Sequence changes in a nanobody designed against a HigA family antidote protein

The target is an addiction module antidote protein of the HigA family, from Prevotellaceae.

Target sequence: MITLKDVDPNMIANNLTPQHVSAPGYLLADEIAERGITVERFAQLTGIDAESLRGIIDGQAPITPAHAMIFEAALGIRANIWLGLQADYDMQKERSNKSFVERLRSIRKIAAVL

Starting nanobody (numbered sequentially, not by an antibody scheme): EVQLLESGGGEVQPGGSLRLSCAASGFTLSSYRMSWYRQAPGKQREWVSIILPRGLTFYAESVKGRFTISRDNAKNTLYLQMSSLRAEDTAVYYCARRARGVGLDLSVGNVAYWGQGTLVTVKP

Predicted complex (target, then binder):
Amino acid sequence: MITLKDVDPNMIANNLTPQHVSAPGYLLADEIAERGITVERFAQLTGIDAESLRGIIDGQAPITPAHAMIFEAALGIRANIWLGLQADYDMQKERSNKSFVERLRSIRKIAAVL
Amino acid sequence: EVQLLESGGGEVQPGGSLRLSCAASGFTLSSYRMSWYRQAPGKQREWVSIILPRGLTFYAESVKGRFTISRDNAKNTLYLQMSSLRAEDTAVYYCARRARGVGLDLSVGNVAYWGQGTLVTVKP
Repeated sequence: MITLKDVDPNMIANNLTPQHVSAPGYLLADEIAERGITVERFAQLTGIDAESLRGIIDGQAPITPAHAMIFEAALGIRANIWLGLQADYDMQKERSNKSFVERLRSIRKIAAVL
Repeated sequence: EVQLLESGGGEVQPGGSLRLSCAASGFTLSSYRMSWYRQAPGKQREWVSIILPRGLTFYAESVKGRFTISRDNAKNTLYLQMSSLRAEDTAVYYCARRARGVGLDLSVGNVAYWGQGTLVTVKP
């Protein structure tokens, strides 16, 4: 009998697909829904107030390292997955900032002559 | 009855492209975590990609930047767009509906329903 092995969960770093990178709170909302619990119940279990959790889910607040460690403990999804999603999201937001992108282009021109 | 019907497999040159389809029936595709797995001859079945109900996608490192998972909710169909194909991509590709409540544990034991598979052969 041949058994299949798990695929490395670190592959979550590939969230830069042709689709827009979603706010990392989408994963939290999806996990809560899959488990059939409410944001209020998750807040009670984790000690994170419900308003803070809703802010994360709505994309209005970031997932911090403390959040990532708590979500790993509560949901079994490793902290580096949560933090990678947040980093990808933050990078996408910066890339959509036209004035910042123009500044980066100027920096590259200066660096090319150093 | 839950059914997953893959199509789009075939022979392709290295560097070529294929799009696999998986027509789902008996359930709403966008309500479930849907995945592609593959099994090369003599190898264990391995995870390729997953799309979550809210649209988040994840990929195996071996296919990152070359494969894109997507879905058409109106047609209840899952897709895998494969490009820059290599010899090591030769495998039977399986559409899978994952079990609920297993997080992102990608082991095959957490798949609730499998399709029959479609063969992709990348010519030498």

All structures and binding outcomes here are computed predictions, not measurements.

Design 1. If G109N is tested, it is predicted to come out level with the running best, which is the starting nanobody. This CDR3 position makes no stable contact with the target as either glycine or asparagine. The pose shifts, but the added amide finds no partner, and the change is not kept.

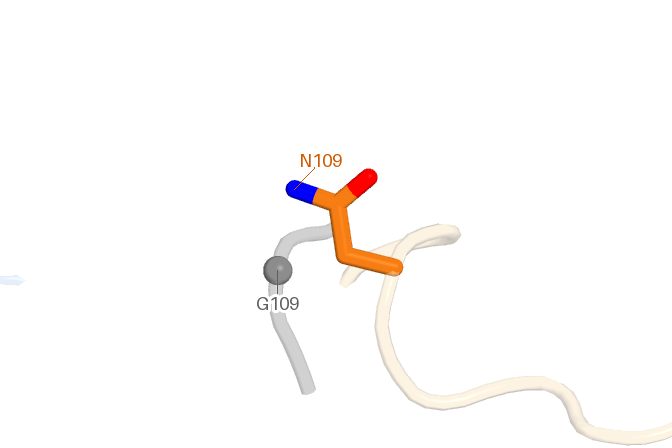
G109N, with the old residue in gray and the new one in orange; target residues, blue in close-ups, are too distant to be drawn here. In every panel, a dashed line is a polar contact in that particular model; the text counts only contacts that most of the models share.

Design 2. The predicted annotation for N110R is affinity-neutral. Neither asparagine nor the longer, positively charged arginine engages the target steadily from this CDR3 site. The binder moves, and its L56 stops packing against target S22, at no evident net cost. N110 stays.

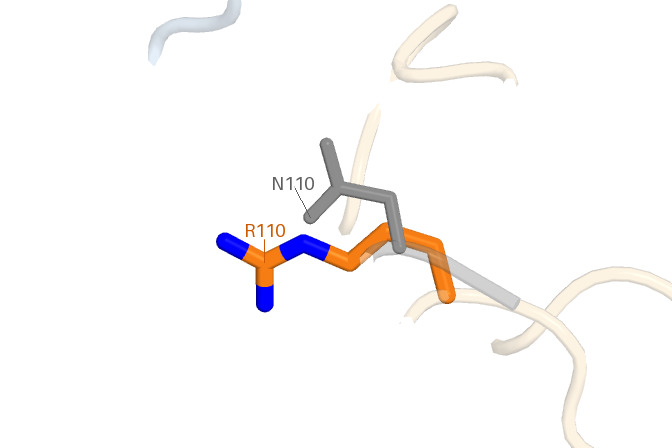
N110R, with no target residue near enough to be drawn.

Design 3. Swapping in Y59I is expected to leave the nanobody an equally good binder. The CDR2 tyrosine only grazes target M11, and isoleucine has no lasting contact at all. In the shifted pose, binder L56 also loses its packing with target S22 and Y26. The aromatic ring at position 59 appears to contribute little, and the running best is unchanged.

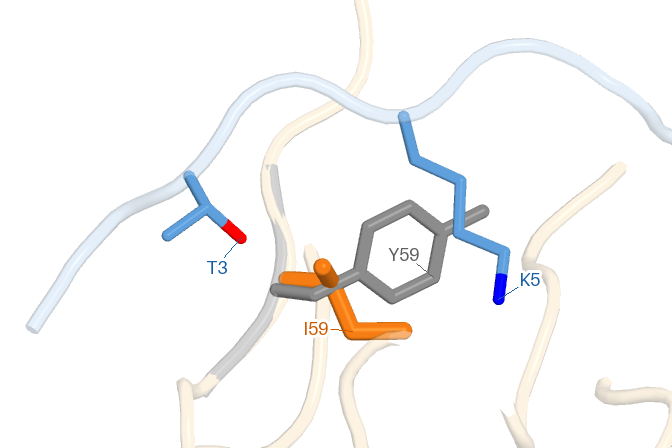
Y59I with target T3 and K5, the old binder superimposed on the new pose.

Design 4. In the model, the T57I+V108D variant seems to bind about as strongly as the running best. In CDR2, isoleucine brushes target Q19, where threonine has no steady contact. In CDR3, position 108 lacks a stable partner as either valine or aspartate. The pose shifts and the salt bridge from binder R33 to target E34 is lost. Neither change is carried forward.

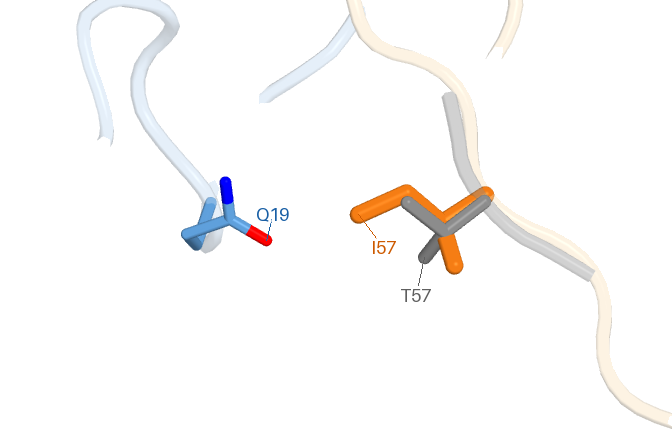
T57I beside target Q19, the old binder superimposed on the new pose.

Design 5. If S107I is tested, the prediction is a tie with the running best. The CDR3 serine has no persistent contact, whereas isoleucine packs against target A13 and L16, a reasonable match of nonpolar side chains. The binder adopts a different pose, however, so this packing is not simply added to the existing interface. S107 is retained.

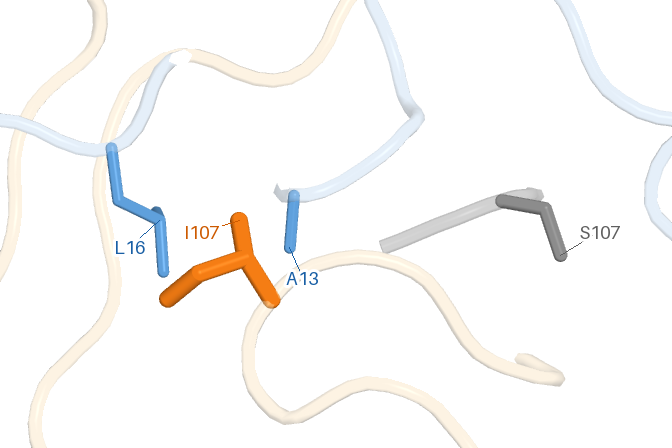
S107I with target A13 and L16, the old binder superimposed on the new pose.

Design 6. The predicted annotation for P53D is affinity-reducing. The CDR2 proline lightly touches target D30, and aspartate puts a negative charge close to that same carboxylate. Repulsion is the likely cause, although losing proline's restraint on the loop may also matter. The pose shifts, binder L56 no longer packs against target S22, and the change is dropped.

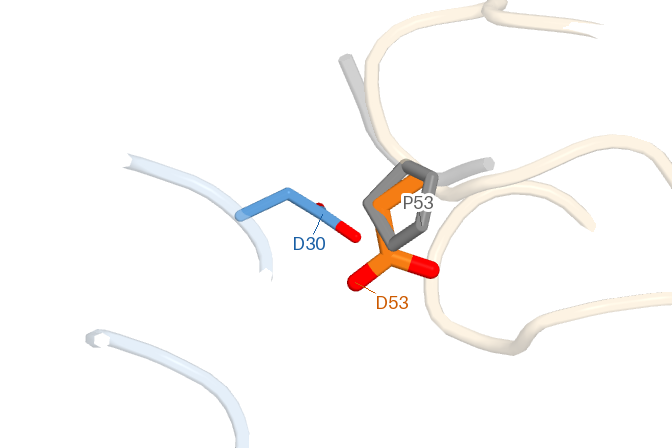
P53D beside target D30.

Design 7. Swapping in L52H is predicted to leave the nanobody a weaker binder. Leucine at this CDR2 position rests against target D30, while histidine makes only marginal contact with target L27 and D30 in a shifted pose. A flat, polar ring probably fits this surface less well than an aliphatic side chain. L52 stays in the running best.

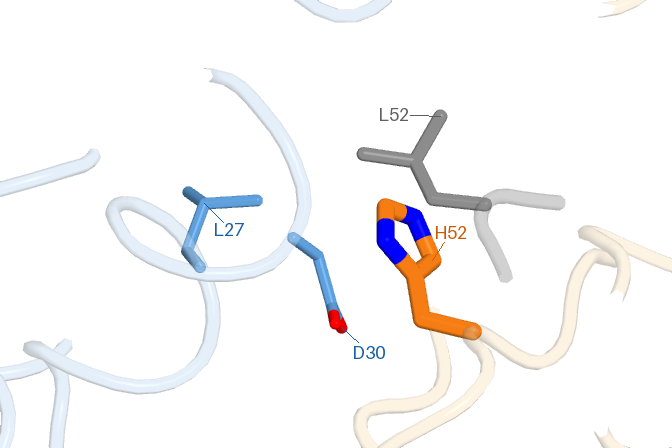
L52H with target L27 and D30.

Design 8. In the model, the L56V+G103K variant seems to bind more strongly than the running best. In CDR2, leucine packs against target S22, Y26 and L27; the shorter valine keeps Y26 and L27 and exchanges the polar S22 for the nonpolar L85. As the pose shifts, binder F58 also gains packing with target L27. In CDR3, glycine grazes target E31, E34 and R35, and lysine likewise only grazes target R35 and L75. Better seating of CDR2 on a hydrophobic patch is a plausible explanation, but the two changes arrive together and neither can be credited alone. Both enter the running best.

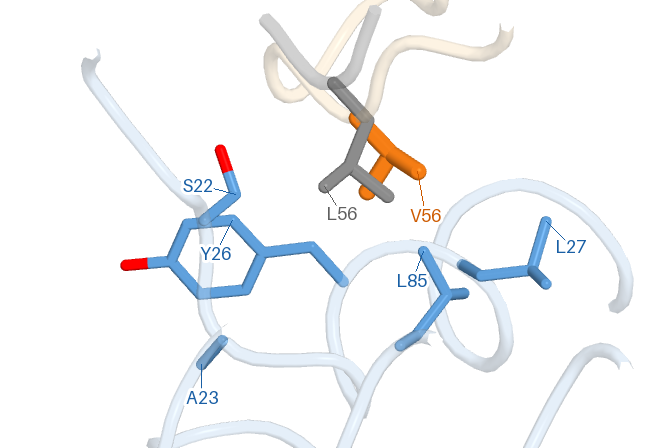
L56V with target S22, A23, Y26, L27 and L85.

Design 9. If A99Y+G101Y is tested, it is expected to come out behind the running best. The two CDR3 tyrosines add no new contact: position 99 still just touches target E34, and position 101 keeps its backbone hydrogen bond to that residue. Elsewhere, binder P53 loses its packing with target D30, and binder R100 loses its salt bridge to target E34. The added bulk may disturb neighboring interactions, though the share of each ring is unresolved. Both changes are discarded.

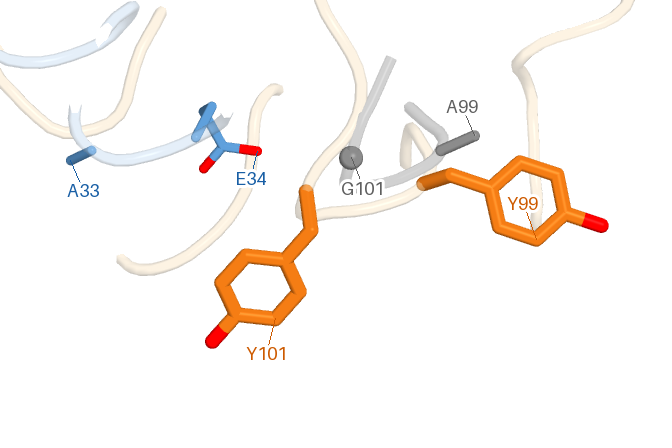
A99Y+G101Y with target A33 and E34.

Design 10. The predicted annotation for F58I is affinity-enhancing. The CDR2 phenylalanine lies against target L27, I81 and L85. Isoleucine keeps L27 and I81 and gives up L85, while a shift in pose brings binder L52 onto target L27. A smaller, branched hydrophobic side chain may let the loop as a whole settle better, even though the residue itself reaches less of the patch. F58I joins the running best.

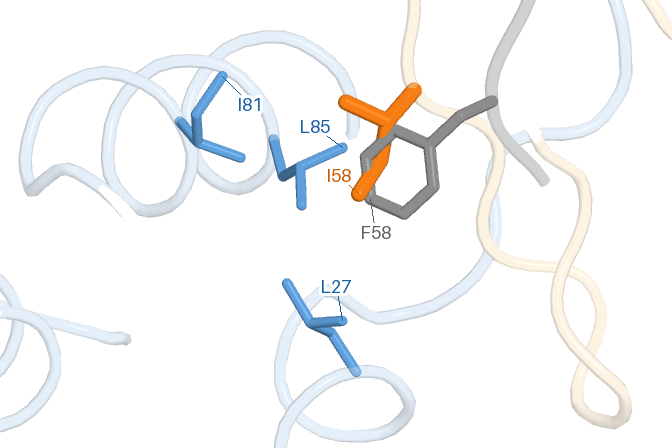
F58I with target L27, I81 and L85.

Design 11. Swapping in L104K is predicted to leave the nanobody a far weaker binder. The CDR3 leucine packs against target I77 and makes a backbone hydrogen bond to target E31. Lysine does neither and merely skims target E31 and R35. The shifted pose also loses the packing of binder P53 and the backbone hydrogen bond of binder R54, both with target D30, and the salt bridge from binder R100 to target E34. New contacts do not compensate: binder R33 pairs with target D30, and binder I58 and L106 pack against target L85 and L27, respectively. The leucine probably anchors CDR3 on a nonpolar spot that suits a charged side chain poorly. L104 is kept.

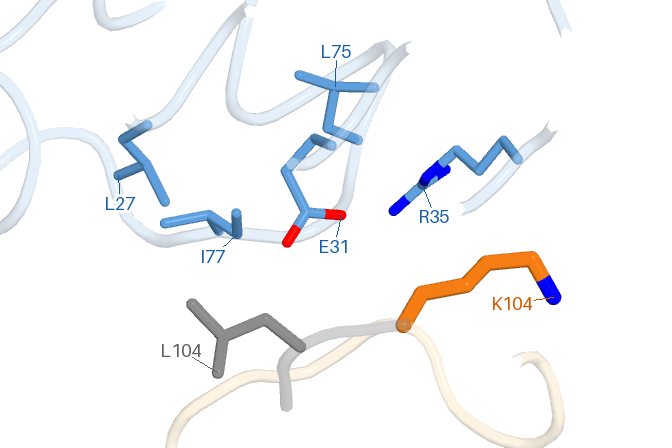
L104K with target L27, E31, R35, L75 and I77.

Design 12. In the model, the K103G+L106F variant seems to bind less strongly than the running best. Returning position 103 to glycine keeps a faint contact with target E31 and removes one with target R35. Further along CDR3, L106 packs against target I81, but phenylalanine finds no steady contact. The pose shifts, binder R33 replaces R100 as the salt-bridge partner of target E34, and binder L104 loses its backbone hydrogen bond to target E31. Either change could be responsible, so the value of K103 alone remains open. Neither is adopted.

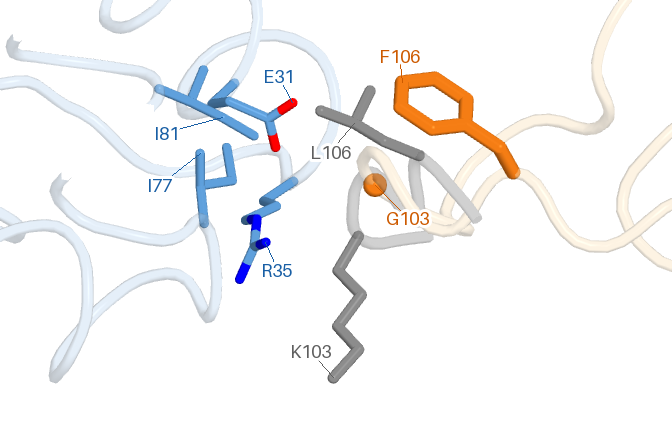
K103G+L106F with target E31, R35, I77 and I81.

Design 13. If P53E is tested, it is predicted to come out far behind the running best. Proline here packs against target D30, whereas glutamate brings its negative charge near both D30 and E34 of the target. The pose shifts, binder L52 comes off target L27, and backbone hydrogen bonds are lost from binder R54 to target D30 and from binder L104 to target E31. Together with P53D, this suggests that the acidic face of the target helix repels a carboxylate at position 53. Proline stays.

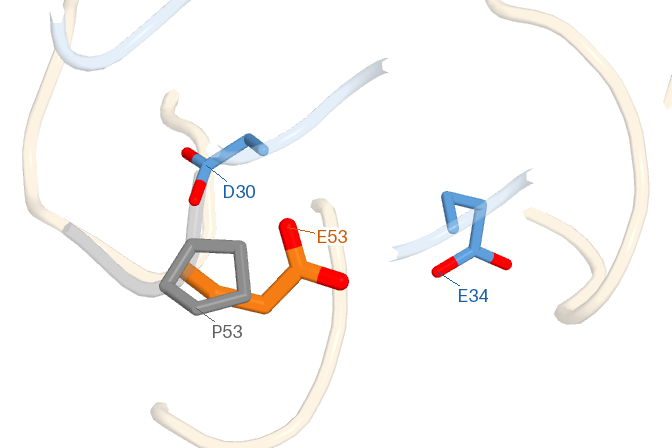
P53E with target D30 and E34.

Design 14. The predicted annotation for V56F is strongly affinity-reducing. Phenylalanine retains valine's contacts with target Y26, L27 and L85 and adds target S22 and P24, and binder R33 gains a salt bridge to target D30. In the shifted pose, however, binder L52, P53 and R54 lose their packing with target L27, D30 and A29, respectively. The large ring probably props the rest of CDR2 away from the helix, so wider contact at one residue comes at the expense of its neighbors. V56 is retained.

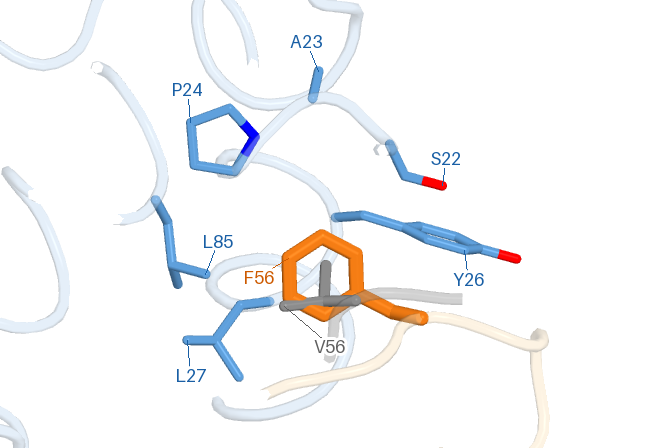
V56F with target S22, A23, P24, Y26, L27 and L85.

Design 15. Swapping in L52M is expected to leave the nanobody a stronger binder. Methionine preserves leucine's packing with target L27 and D30 and extends it to target E31. Its longer, flexible, nonpolar side chain can plausibly follow the helix surface and lie along the carbon portions of the acidic residues, which the rigid, polar histidine of design 7 appears unable to do. L52M is carried into the running best.

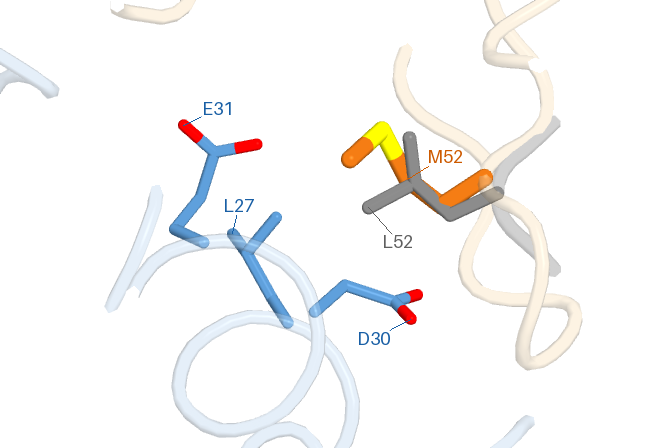
L52M with target L27, D30 and E31.

Design 16. In the model, the R98V variant seems to bind about as strongly as the running best. Neither residue at this CDR3 position is in steady contact with the target. As the pose shifts, binder R33 gains a salt bridge to target E34, while binder K103 approaches the similarly charged target R35. These effects may offset each other, and the change is not kept.

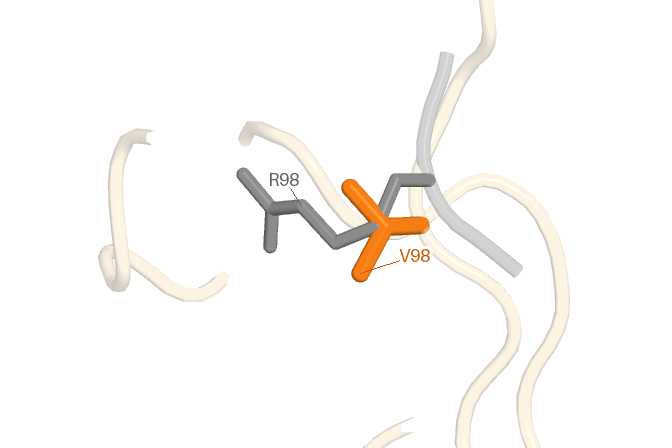
R98V, with no target residue near enough to be drawn.

The best design overall is design 15, which carries L52M+L56V+F58I+G103K. It is predicted to bind far better than the starting nanobody, and its interface is modeled with confidence.

Final sequence: EVQLLESGGGEVQPGGSLRLSCAASGFTLSSYRMSWYRQAPGKQREWVSIIMPRGVTIYAESVKGRFTISRDNAKNTLYLQMSSLRAEDTAVYYCARRARGVKLDLSVGNVAYWGQGTLVTVKP

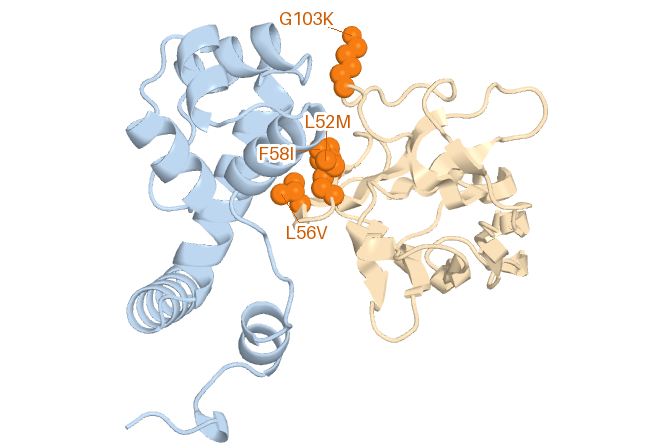
The final complex, with the target in pale blue, the binder in pale orange and the side chains that differ from the start as orange spheres.

The predictions favor a binder that matches two neighboring target surfaces. The first is hydrophobic and comprises target Y26, L27, I77, I81 and L85. Compact aliphatic side chains suit it: binder V56 lies against target Y26, L27 and L85, binder I58 against target I81, and binder L104 against target I77. At binder position 52, a flexible methionine is preferred, reaching from target L27 to D30 and E31.

The second surface is the acidic helix face formed by target D30, E31 and E34, where the models favor positive charges and backbone hydrogen bonds. Binder R54, R33 and R100 form salt bridges with these three residues, respectively, and binder R54, L104 and G101 add backbone hydrogen bonds in the same order. Binder R54 also packs along target Y26 and A29, and the uncharged binder P53 rests on target D30. Outside this face, framework K64 of the binder pairs with target D88. These salt bridges are supported by the modeled contacts only, since their binder residues are never varied.

The predictions disfavor an acidic residue at binder position 53, histidine at 52, phenylalanine at 56 or 58, and lysine at 104, as well as the pairs A99Y+G101Y and K103G+L106F. The changes tried at binder positions 57, 59, 98 and 107 to 110 make little difference. What the models favor overall is nonpolar side chains sized so that CDR2 sits as a whole against the target, a leucine anchor in CDR3, and arginines facing the acidic helix.